A minibinder against a bacterial URO-D domain protein

The starting design was a 94-residue minibinder that lay against its target with two helices and an N-terminal loop. The target was a bacterial protein containing a uroporphyrinogen decarboxylase (URO-D) domain. All structures and effects on binding described here were computed by a prediction model, and none was measured in a laboratory.

Target sequence: MTGKERIRATFNREKVDRNPFWKGNPTHEVEVTLCEHFGIPTGDSVALSEQLGDDFVWLPAGGFWKHPEGKGMFSDIFGKRETLSEGGTYADITLENVDALPWPDPAYIDVDGYIRFIQKANDKGFAVFGGMWSPFFHLVADFFGMEDYFIKMYTEPELVEAVTHKFVDFYLETNRRIFEGCQGKDVLYGFFFGNDFGSQLDTLISPQLFRKFVLPSFKNLVQLAKSYDLKVMLHSCGAISKVIPDLIETGMDALHPLQAKAQGMSAEELVQYKDDIIFVGGVDTQVLLPNGSPEDIIEEVERLKGIFGDGFVISPSHEALQSDVPLENIFALQKAATE

Starting binder sequence: MFRFFDDDDDDDFEERQRRLIKLIARIIKRLLDIAKKAEDEGDDDEKIRPLMKAIRFLYRQFRRLAERYGLDRFDDDLVKDLDEIRDIVNEYLK

Structure prediction before any mutation:
């Protein structure tokens, strides 16, 4: 089976020769070390995935933002000092002034360039997860400042909704252009995007506020991708168990990274959802990968496979492989997953 | 520009939890001030009650995090202040 075939079988709940594997996203330091070890150019993430036996690759579209003046997507929003409060945020903005801000033009996403980029990985037999990362929850938090964001959910709900919709409308339109460009070409398997909704112990906002201010926009992004027959994988670190049922109802297919040490996020607790979601992650990055033996890693991979079954993609339980993980433990993980 | 990684890996995990605890405490105090100002200006229960419910939720989050990561290390005055706010809120919501 190719990685693409293995991922498709897993996501469609068909028979597969083994659970799929994804190494995660190494930090720059770890990437340099791995690429040097294999004798491949630093920055060739697809070649690195090939060496480590990844079944899917994550190739986000954000690097294909091509502003005529070389500006970042939201640099005119976050760089405008004259409209910012004392804390460097929009804590004092009023509702009538939101539309007048210099929101980015979605037309600057280089769709054709992105498709050529992901085509190369697809031709090598990888499943490609991509699109625009779309971190609207974090962007709204940065816009107001986290403290004022939480307060304004209670005191100025219409303002919070208006700003949220500005960020979300941008990602809906950039993703629509990407997904439409990919349609019929079989080059993009899924939409992978992230918003961290949890701390170590609980969701960052109550489930009620989540359903009011986050879930509708999350659902719109999910349903856009589903309308183009794409699978949807959510990245959300933290203790999010209270909102997993709401996330399932949006139509999303997979949850990443299954942060094992977060409250309520153990494999034993998550397995109740095995008929509704594909599990991606679970291999502990806080203690096991940095400090365990290769034998400990093999044992944990086998344990997780036993709990989650066929609807499981073996991957680290965090978005990043960090420099505290010995190379021998990265290789032990890969061997445990692919051999 | 949004980065995929958060650089919170540069901070000690326990220290990140303490910063979250302090953030929650500040939000609680500000919501109470807003609620009291609204009450003083004659606003009705429909405007004030959601703020009091928000404070109650956040107090529970504060308590759980502080007990796990910093109850022994927090200023007793902060904990006492938040417990007094809890009592004010519980009385209002009766």
């Amino acid at each position: 089976m190719t990685g693409k075939e293995r991922i498709r079988a897993t996501f469609n709940r068909e028979k597969v020769d083994r659970n799929p594997f994804w190494k995660g996203n190494p930090t720059h330091e770890v990437e340099v070390t791995l690429c040097e070890h294999f004798g491949i150019p630093t920055g060739d993430s697809v070649a690195l995935s090939e060496q480590l036996g990844d079944d899917f690759v994550w190739l986000p579209a954000g690097g294909f933002w091509k502003h005529p003046e070389g500006k970042g997507m939201f640099s005119d929003i976050f760089g405008k000092r004259e409209t910012l409060s004392e804390g460097g945020t929009y804590a004092d903005i009023t509702l009538e002034n939101v539309d007048a801000l210099p929101w980015p033009d979605p037309a600057y996403i280089d769709v054709d360039g992105y498709i050529r980029f992901i085509q190369k990985a697809n031709d090598k037999g990888f499943a490609v997860f991509g699109g625009m990362w779309s971190p609207f929850f974090h962007l709204v938090a940065d816009f107001f400042g986290m403290e004022d964001y939480f307060i304004k959910m209670y005191t100025e709900p219409e303002l919070v909704e208006a700003v949220t919709h500005k960020f979300v409308d941008f990602y809906l339109e950039t993703n629509r252009r990407i997904f439409e460009g990919c349609q019929g070409k079989d080059v993009l398997y899924g939409f992978f995007f992230g918003n961290d909704f949890g701390s170590q112990l609980d969701t960052l906002i109550s489930p009620q506020l989540f359903r009011k201010f986050v879930l509708p926009s999350f659902k719109n992004l999910v349903q856009l991708a589903k309308s183009y027959d794409l699978k949807v994988m959510l990245h959300s670190c933290g203790a999010i168990s209270k909102v997993i049922p709401d996330l399932i109802e949006t139509g999303m297919d997979a949850l990443h990274p299954l942060q094992a040490k977060a409250q309520g996020m153990s494999a034993e607790e998550l397995v109740q959802y095995k008929d509704d979601i594909i599990f991606v992650g679970g291999v502990d990055t806080q203690v096991l990968l940095p400090n365990g033996s290769p034998e400990d890693i093999i044992e944990e991979v086998e344990r997780l496979k036993g709990i989650f079954g066929d609807g499981f993609v073996i991957s680290p339980s965090h978005e990043a492989l960090q420099s505290d993980v010995p190379l021998e433990n990265i290789f032990a993980l890969q061997k445990a997953a692919t051999e | 520009m949004f980065r995929f990684f958060d650089d919170d890996d540069d901070d000690d995990f326990e220290e990140r939890q303490r910063r979250l605890i302090k953030l929650i405490a500040r939000i609680i105090k500000r919501l109470l001030d807003i609620a009291k100002k609204a009450e003083d200006e004659g606003d009705d229960d429909e405007k004030i009650r959601p703020l009091m419910k928000a404070i109650r939720f956040l107090y529970r989050q504060f308590r759980r995090l502080a007990e796990r990561y910093g109850l022994d290390r927090f200023d007793d005055d902060l904990v006492k202040d938040l417990d007094e706010i809890r009592d004010i809120v519980n009385e209002y919501l009766k």

In binder helix 1, Leu23, Ile27, Leu31 and Ile34 covered a target surface running from Met146 to Thr155. Binder Arg26 formed a salt bridge with target Glu147, and binder Arg30 with both Glu147 and Asp148. Helix 2 lay along the target loop from Leu201 to Ser206, while the binder's loop made contact through Phe2, Phe4 and Phe5. Each step was compared with the parent, meaning the best design up to that point.

1. The edit p.Phe5Met left predicted binding about the same. In the binder's loop, phenylalanine had rested on target Asn25, and the flexible methionine reached Trp58 as well. The pose shifted, trading contacts elsewhere, and the edit was not kept.

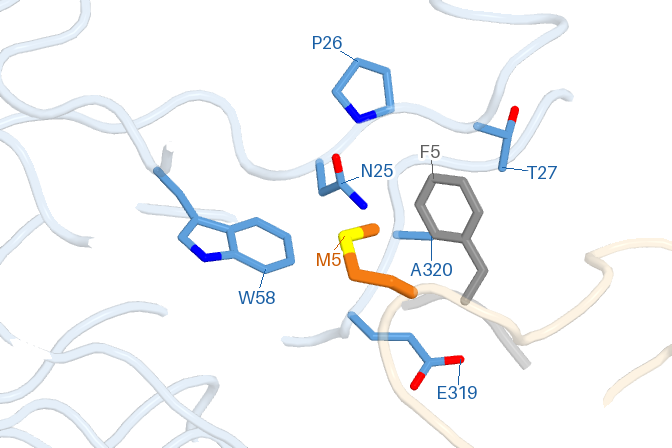
The edit p.Phe5Met near target Asn25 and Trp58, with the old side chain in gray, the new one in orange and target residues in blue. Dashes in these pictures mark polar contacts in a single prediction; the text follows the consensus of the predictions, so the two can differ.

2. With p.Phe2Met, the design ranked level with the parent. This loop position left target His138 for Trp133 and Pro135, apparently exchanging one nonpolar contact surface for another of similar value. The parent was retained.

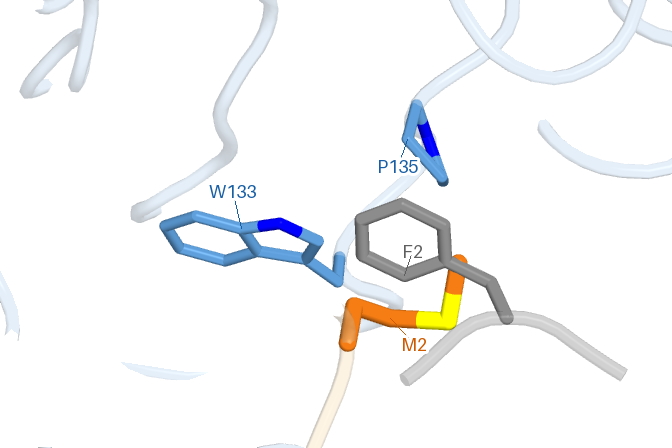
The edit p.Phe2Met beside target Trp133 and Pro135, with the old binder overlaid on the new pose.

3. The edit p.Phe4Tyr made little difference to the prediction and was set aside. Phenylalanine had lain against target Trp58 and Trp133, whereas tyrosine only grazed His138 and Asp196 in a shifted pose. The original aromatic contacts of this loop position therefore seemed dispensable.

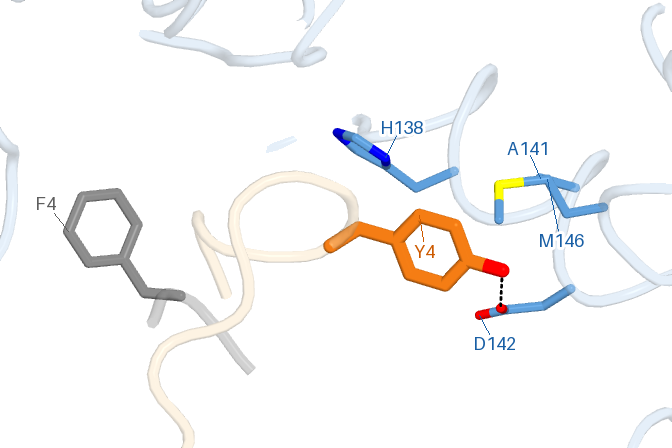
The edit p.Phe4Tyr near target His138 and Met146, with the old binder overlaid on the new pose.

4. Together, p.Leu23Lys and p.Ile27Asn were predicted to bind far worse and were discarded. In helix 1, Leu23 had covered target Met146 and Glu147, and Ile27 had met target Glu147 and Phe150. Afterward, the model could not place the binder reliably. Charged and polar groups probably suited this largely nonpolar patch poorly, although neither edit could be blamed alone.

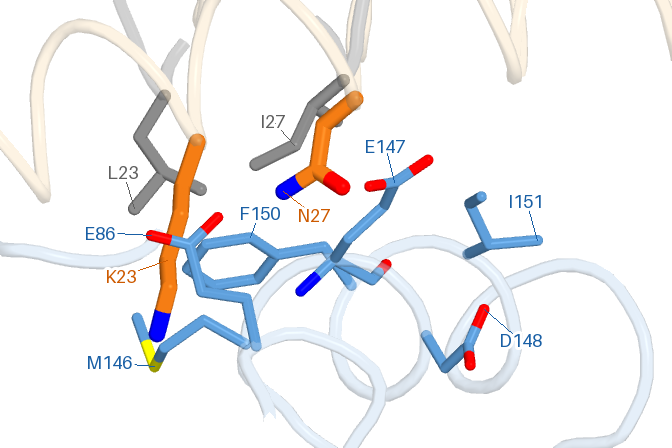
The edits p.Leu23Lys and p.Ile27Asn with target Met146, Glu147, Phe150 and Ile151.

5. A design carrying p.Ile27Thr came out even with the parent, which stayed in place. As the pose shifted, this helix 1 position moved from target Glu147 and Phe150 to Ile151. Threonine retains a branched shape and a methyl group, which may have preserved enough packing.

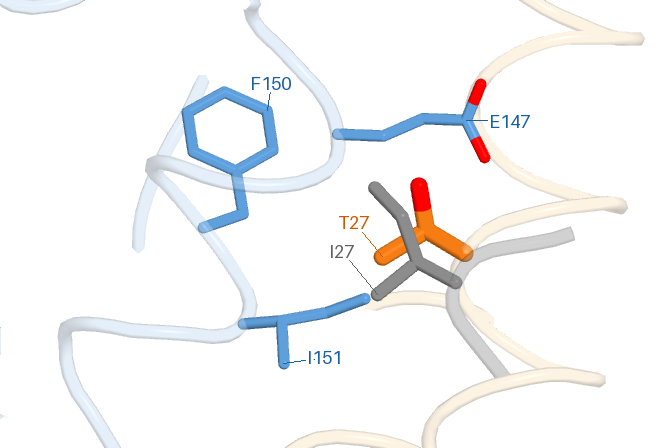
The edit p.Ile27Thr among target Glu147, Phe150 and Ile151.

6. The edit p.Leu23Trp ranked lower and was rejected. Tryptophan kept leucine's contact with target Met146 but lost that with Glu147, and the binder moved. The large ring may have fitted poorly beneath helix 1, and a new hydrogen bond from binder Gln61 to the backbone of target Thr203 evidently did not compensate.

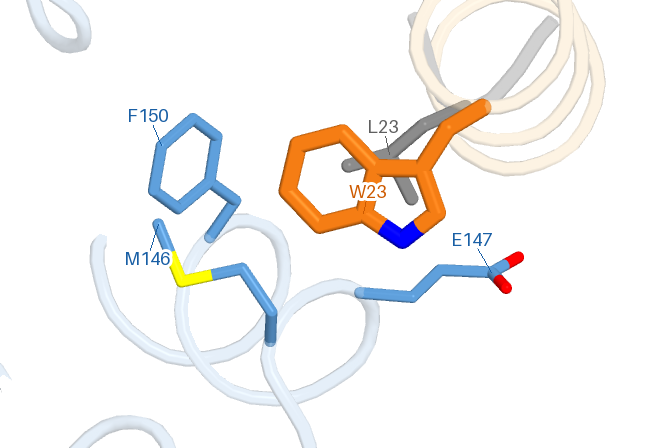
The edit p.Leu23Trp beside target Met146, Glu147 and Phe150.

7. After p.Phe5Thr, the binder was about as likely to bind as before, by the model. The smaller side chain gave up target Asn25 and found no lasting partner, suggesting that this loop contact contributed little. The parent was unchanged.

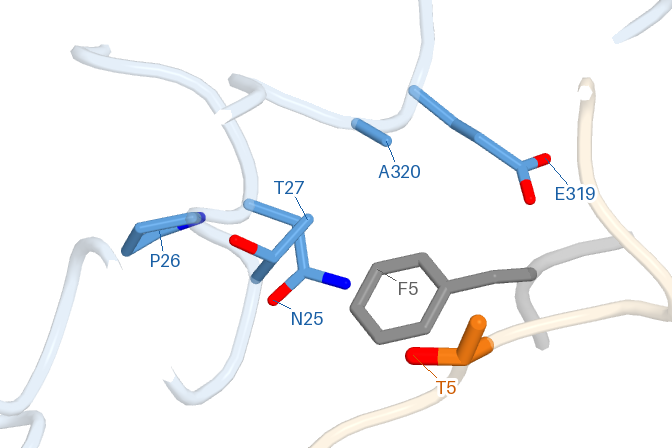
The edit p.Phe5Thr near target Asn25, Pro26 and Thr27.

8. The pair p.Arg26Ala and p.Leu31Val came out behind in the prediction and was dropped. Alanine could not form arginine's salt bridge with target Glu147. Valine merely brushed target Ile151, where the longer leucine had lain against both Ile151 and Tyr154. Either loss from helix 1, or both, could have caused the decline.

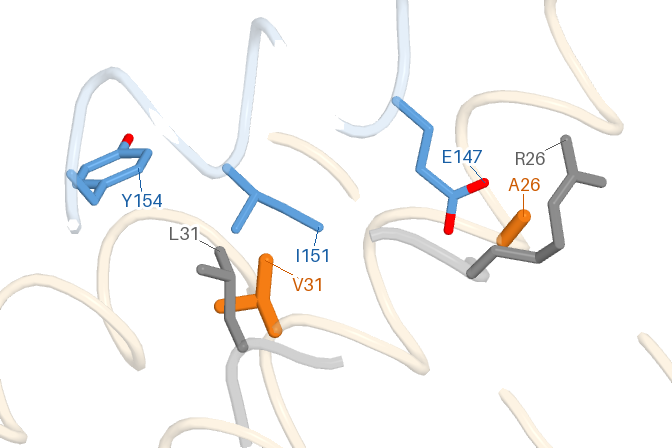
The edits p.Arg26Ala and p.Leu31Val with target Glu147, Ile151 and Tyr154.

9. The edit p.Leu65Val scarcely changed the ranking and was not adopted. Valine, like leucine, reached target Leu201 from helix 2, so a smaller nonpolar group appeared sufficient. Binder Phe2 lost target His138 as the pose shifted, but that loss had accompanied both neutral and unfavorable steps and explained little.

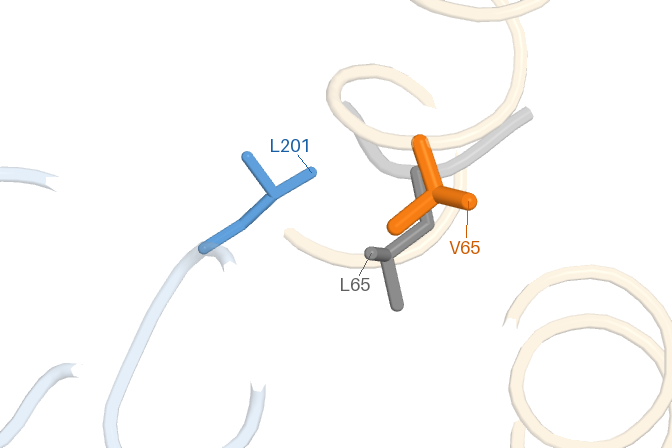
The edit p.Leu65Val next to target Leu201.

10. Combining p.Phe13Arg with p.Ala54Gly gave a design predicted to bind better, and it became the parent. In helix 1, position 13 exchanged a glancing contact with target Gln200 for one with Gln286. In helix 2, glycine only skimmed target Tyr154, on which alanine had rested. The pose shifted and brought binder Tyr69 against target Gln200. The binder may have settled more favorably, but the contacts did not clearly explain the gain, and neither edit was tested alone.

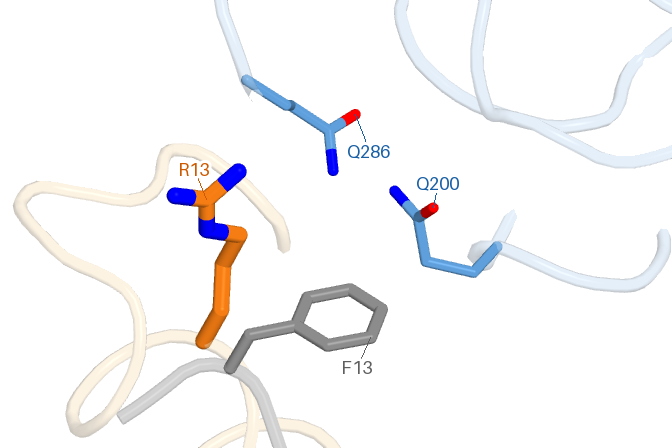
The edit p.Phe13Arg with target Gln200 and Gln286.

11. The edits p.Phe4Leu and p.Asp6Asn ranked alongside the new parent and were not carried forward. Binder Phe4 by now had no stable target contact, and leucine found none. Asparagine removed a negative charge near target Glu319, yet any relief of repulsion in this loop produced no net benefit.

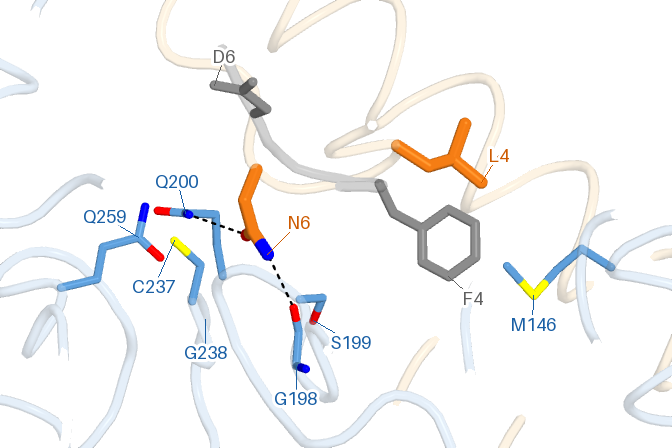
The edits p.Phe4Leu and p.Asp6Asn with target Met146, Ser199, Gln200 and Cys237.

12. With p.Leu58Tyr, the design came out ahead in the prediction and replaced the parent. Leucine in helix 2 had made no consistent target contact, whereas the longer tyrosine lightly touched target Phe150, Tyr154, Leu204 and Ile205. Binder Ile27 also gained target Ile151, and binder Phe57 gained target Leu204, although binder Tyr69 left target Gln200. The ring probably helped fill a hydrophobic space between the target's helix and loop.

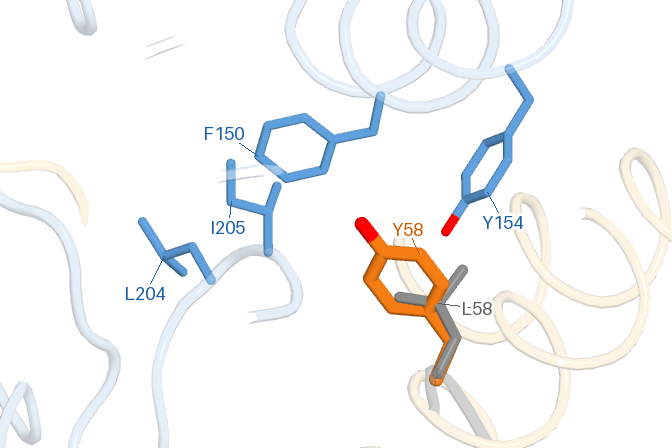
The edit p.Leu58Tyr among target Phe150, Tyr154, Leu204 and Ile205.

13. Introducing p.Asp6Phe and p.Leu65Phe left predicted binding much as it was, so the parent stood. In that parent, binder Asp6 had a hydrogen bond to target His318, while its replacement had no steady partner. Position 65 stayed on target Leu201. In the shifted pose, binder Phe5 gained target Phe137, His138 and Ala141, possibly offsetting the loss.

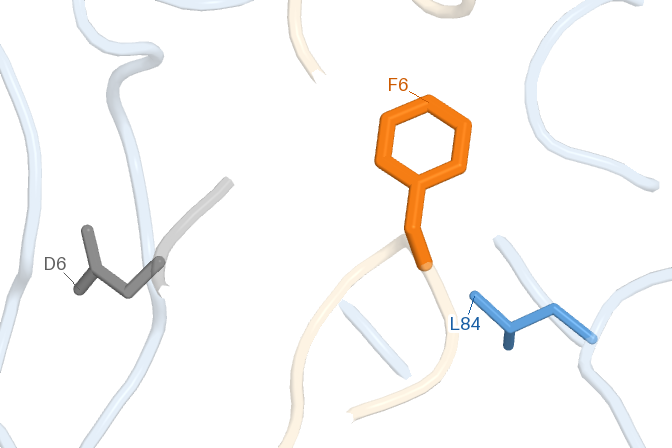
The edit p.Asp6Phe near target Leu84, with the old binder overlaid on the new pose.

14. On its own, p.Leu65Phe ranked about equal to the parent and was not kept. The ring met target Leu201 as leucine had, and a new hydrogen bond from binder Gln17 to the backbone of target Gln200 brought no evident advantage. Together with step 9, this suggested that position 65 accepted nonpolar side chains of quite different sizes.

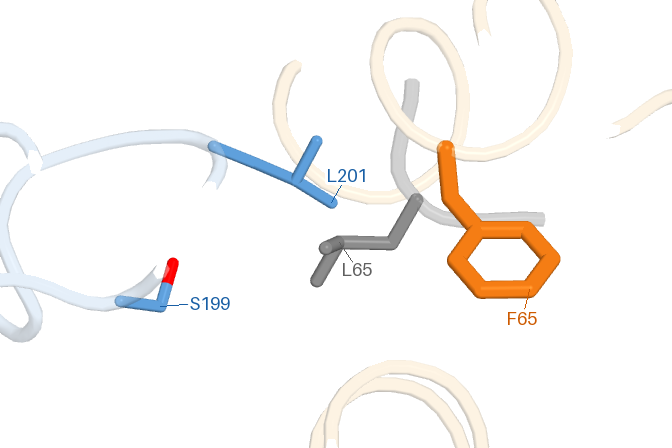
The edit p.Leu65Phe beside target Ser199 and Leu201.

15. The combination of p.Asp8Ser and p.Gln61Asn made no appreciable difference to the prediction, and the parent remained. Loop position 8 lost its backbone hydrogen bond to target Gln322. In helix 2, asparagine preserved glutamine's hydrogen bond and packing with target Asp202, so the shorter amide seemed adequate.

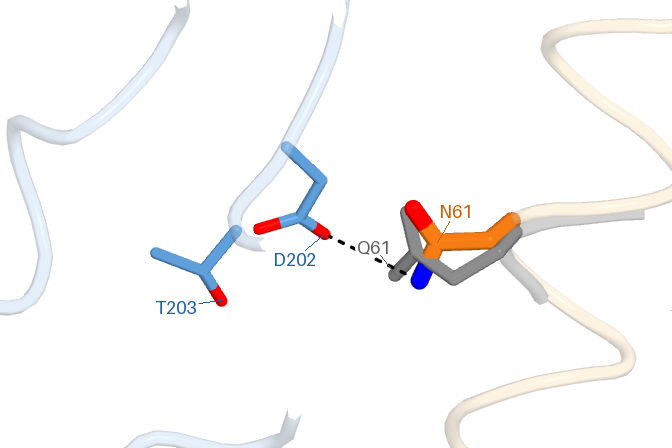
The edit p.Gln61Asn with target Asp202 and Thr203.

The best design overall came from step 12 and carried p.Phe13Arg, p.Ala54Gly and p.Leu58Tyr. It ranked far higher than the starting design, and its interface was predicted with confidence.

Final binder sequence: MFRFFDDDDDDDREERQRRLIKLIARIIKRLLDIAKKAEDEGDDDEKIRPLMKGIRFYYRQFRRLAERYGLDRFDDDLVKDLDEIRDIVNEYLK

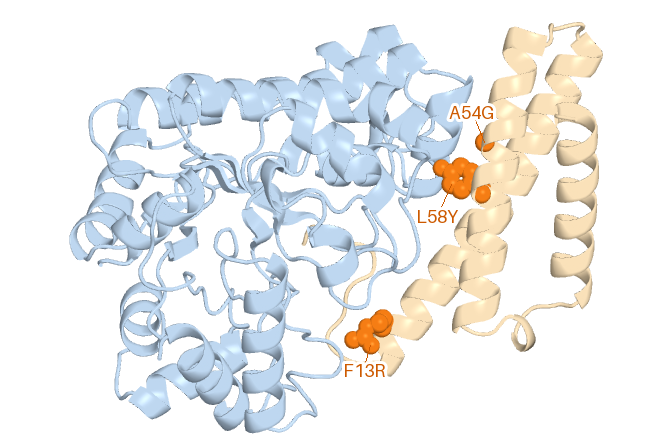
The final complex, with the target in pale blue, the binder in pale orange and side chains that differ from the start as orange spheres.

The predictions favored a binder that covered the target's Met146, Phe150, Ile151 and Tyr154 with aliphatic side chains at positions 23, 27 and 31, although threonine was tolerated at 27. Beside these, binder Arg26 and Arg30 paired with the acidic edge formed by target Glu147 and Asp148. Along the target loop from Leu201 to Ser206, the favored binder offered Phe57, an amide at 61, Arg64 for a salt bridge to target Asp202, and a nonpolar residue at 65. Binder positions 30, 57 and 64 were never edited, so their roles rested on modelled contacts alone.

The model also preferred tyrosine to leucine at binder position 58, between the two target surfaces, and favored Arg13 and Gly54 as a pair. It was largely indifferent to the edits tried in the N-terminal loop. The changes to avoid, by these predictions, all lay in helix 1: making positions 23 and 27 polar together, placing bulky tryptophan at 23, and shortening Arg26 and Leu31 at the same time.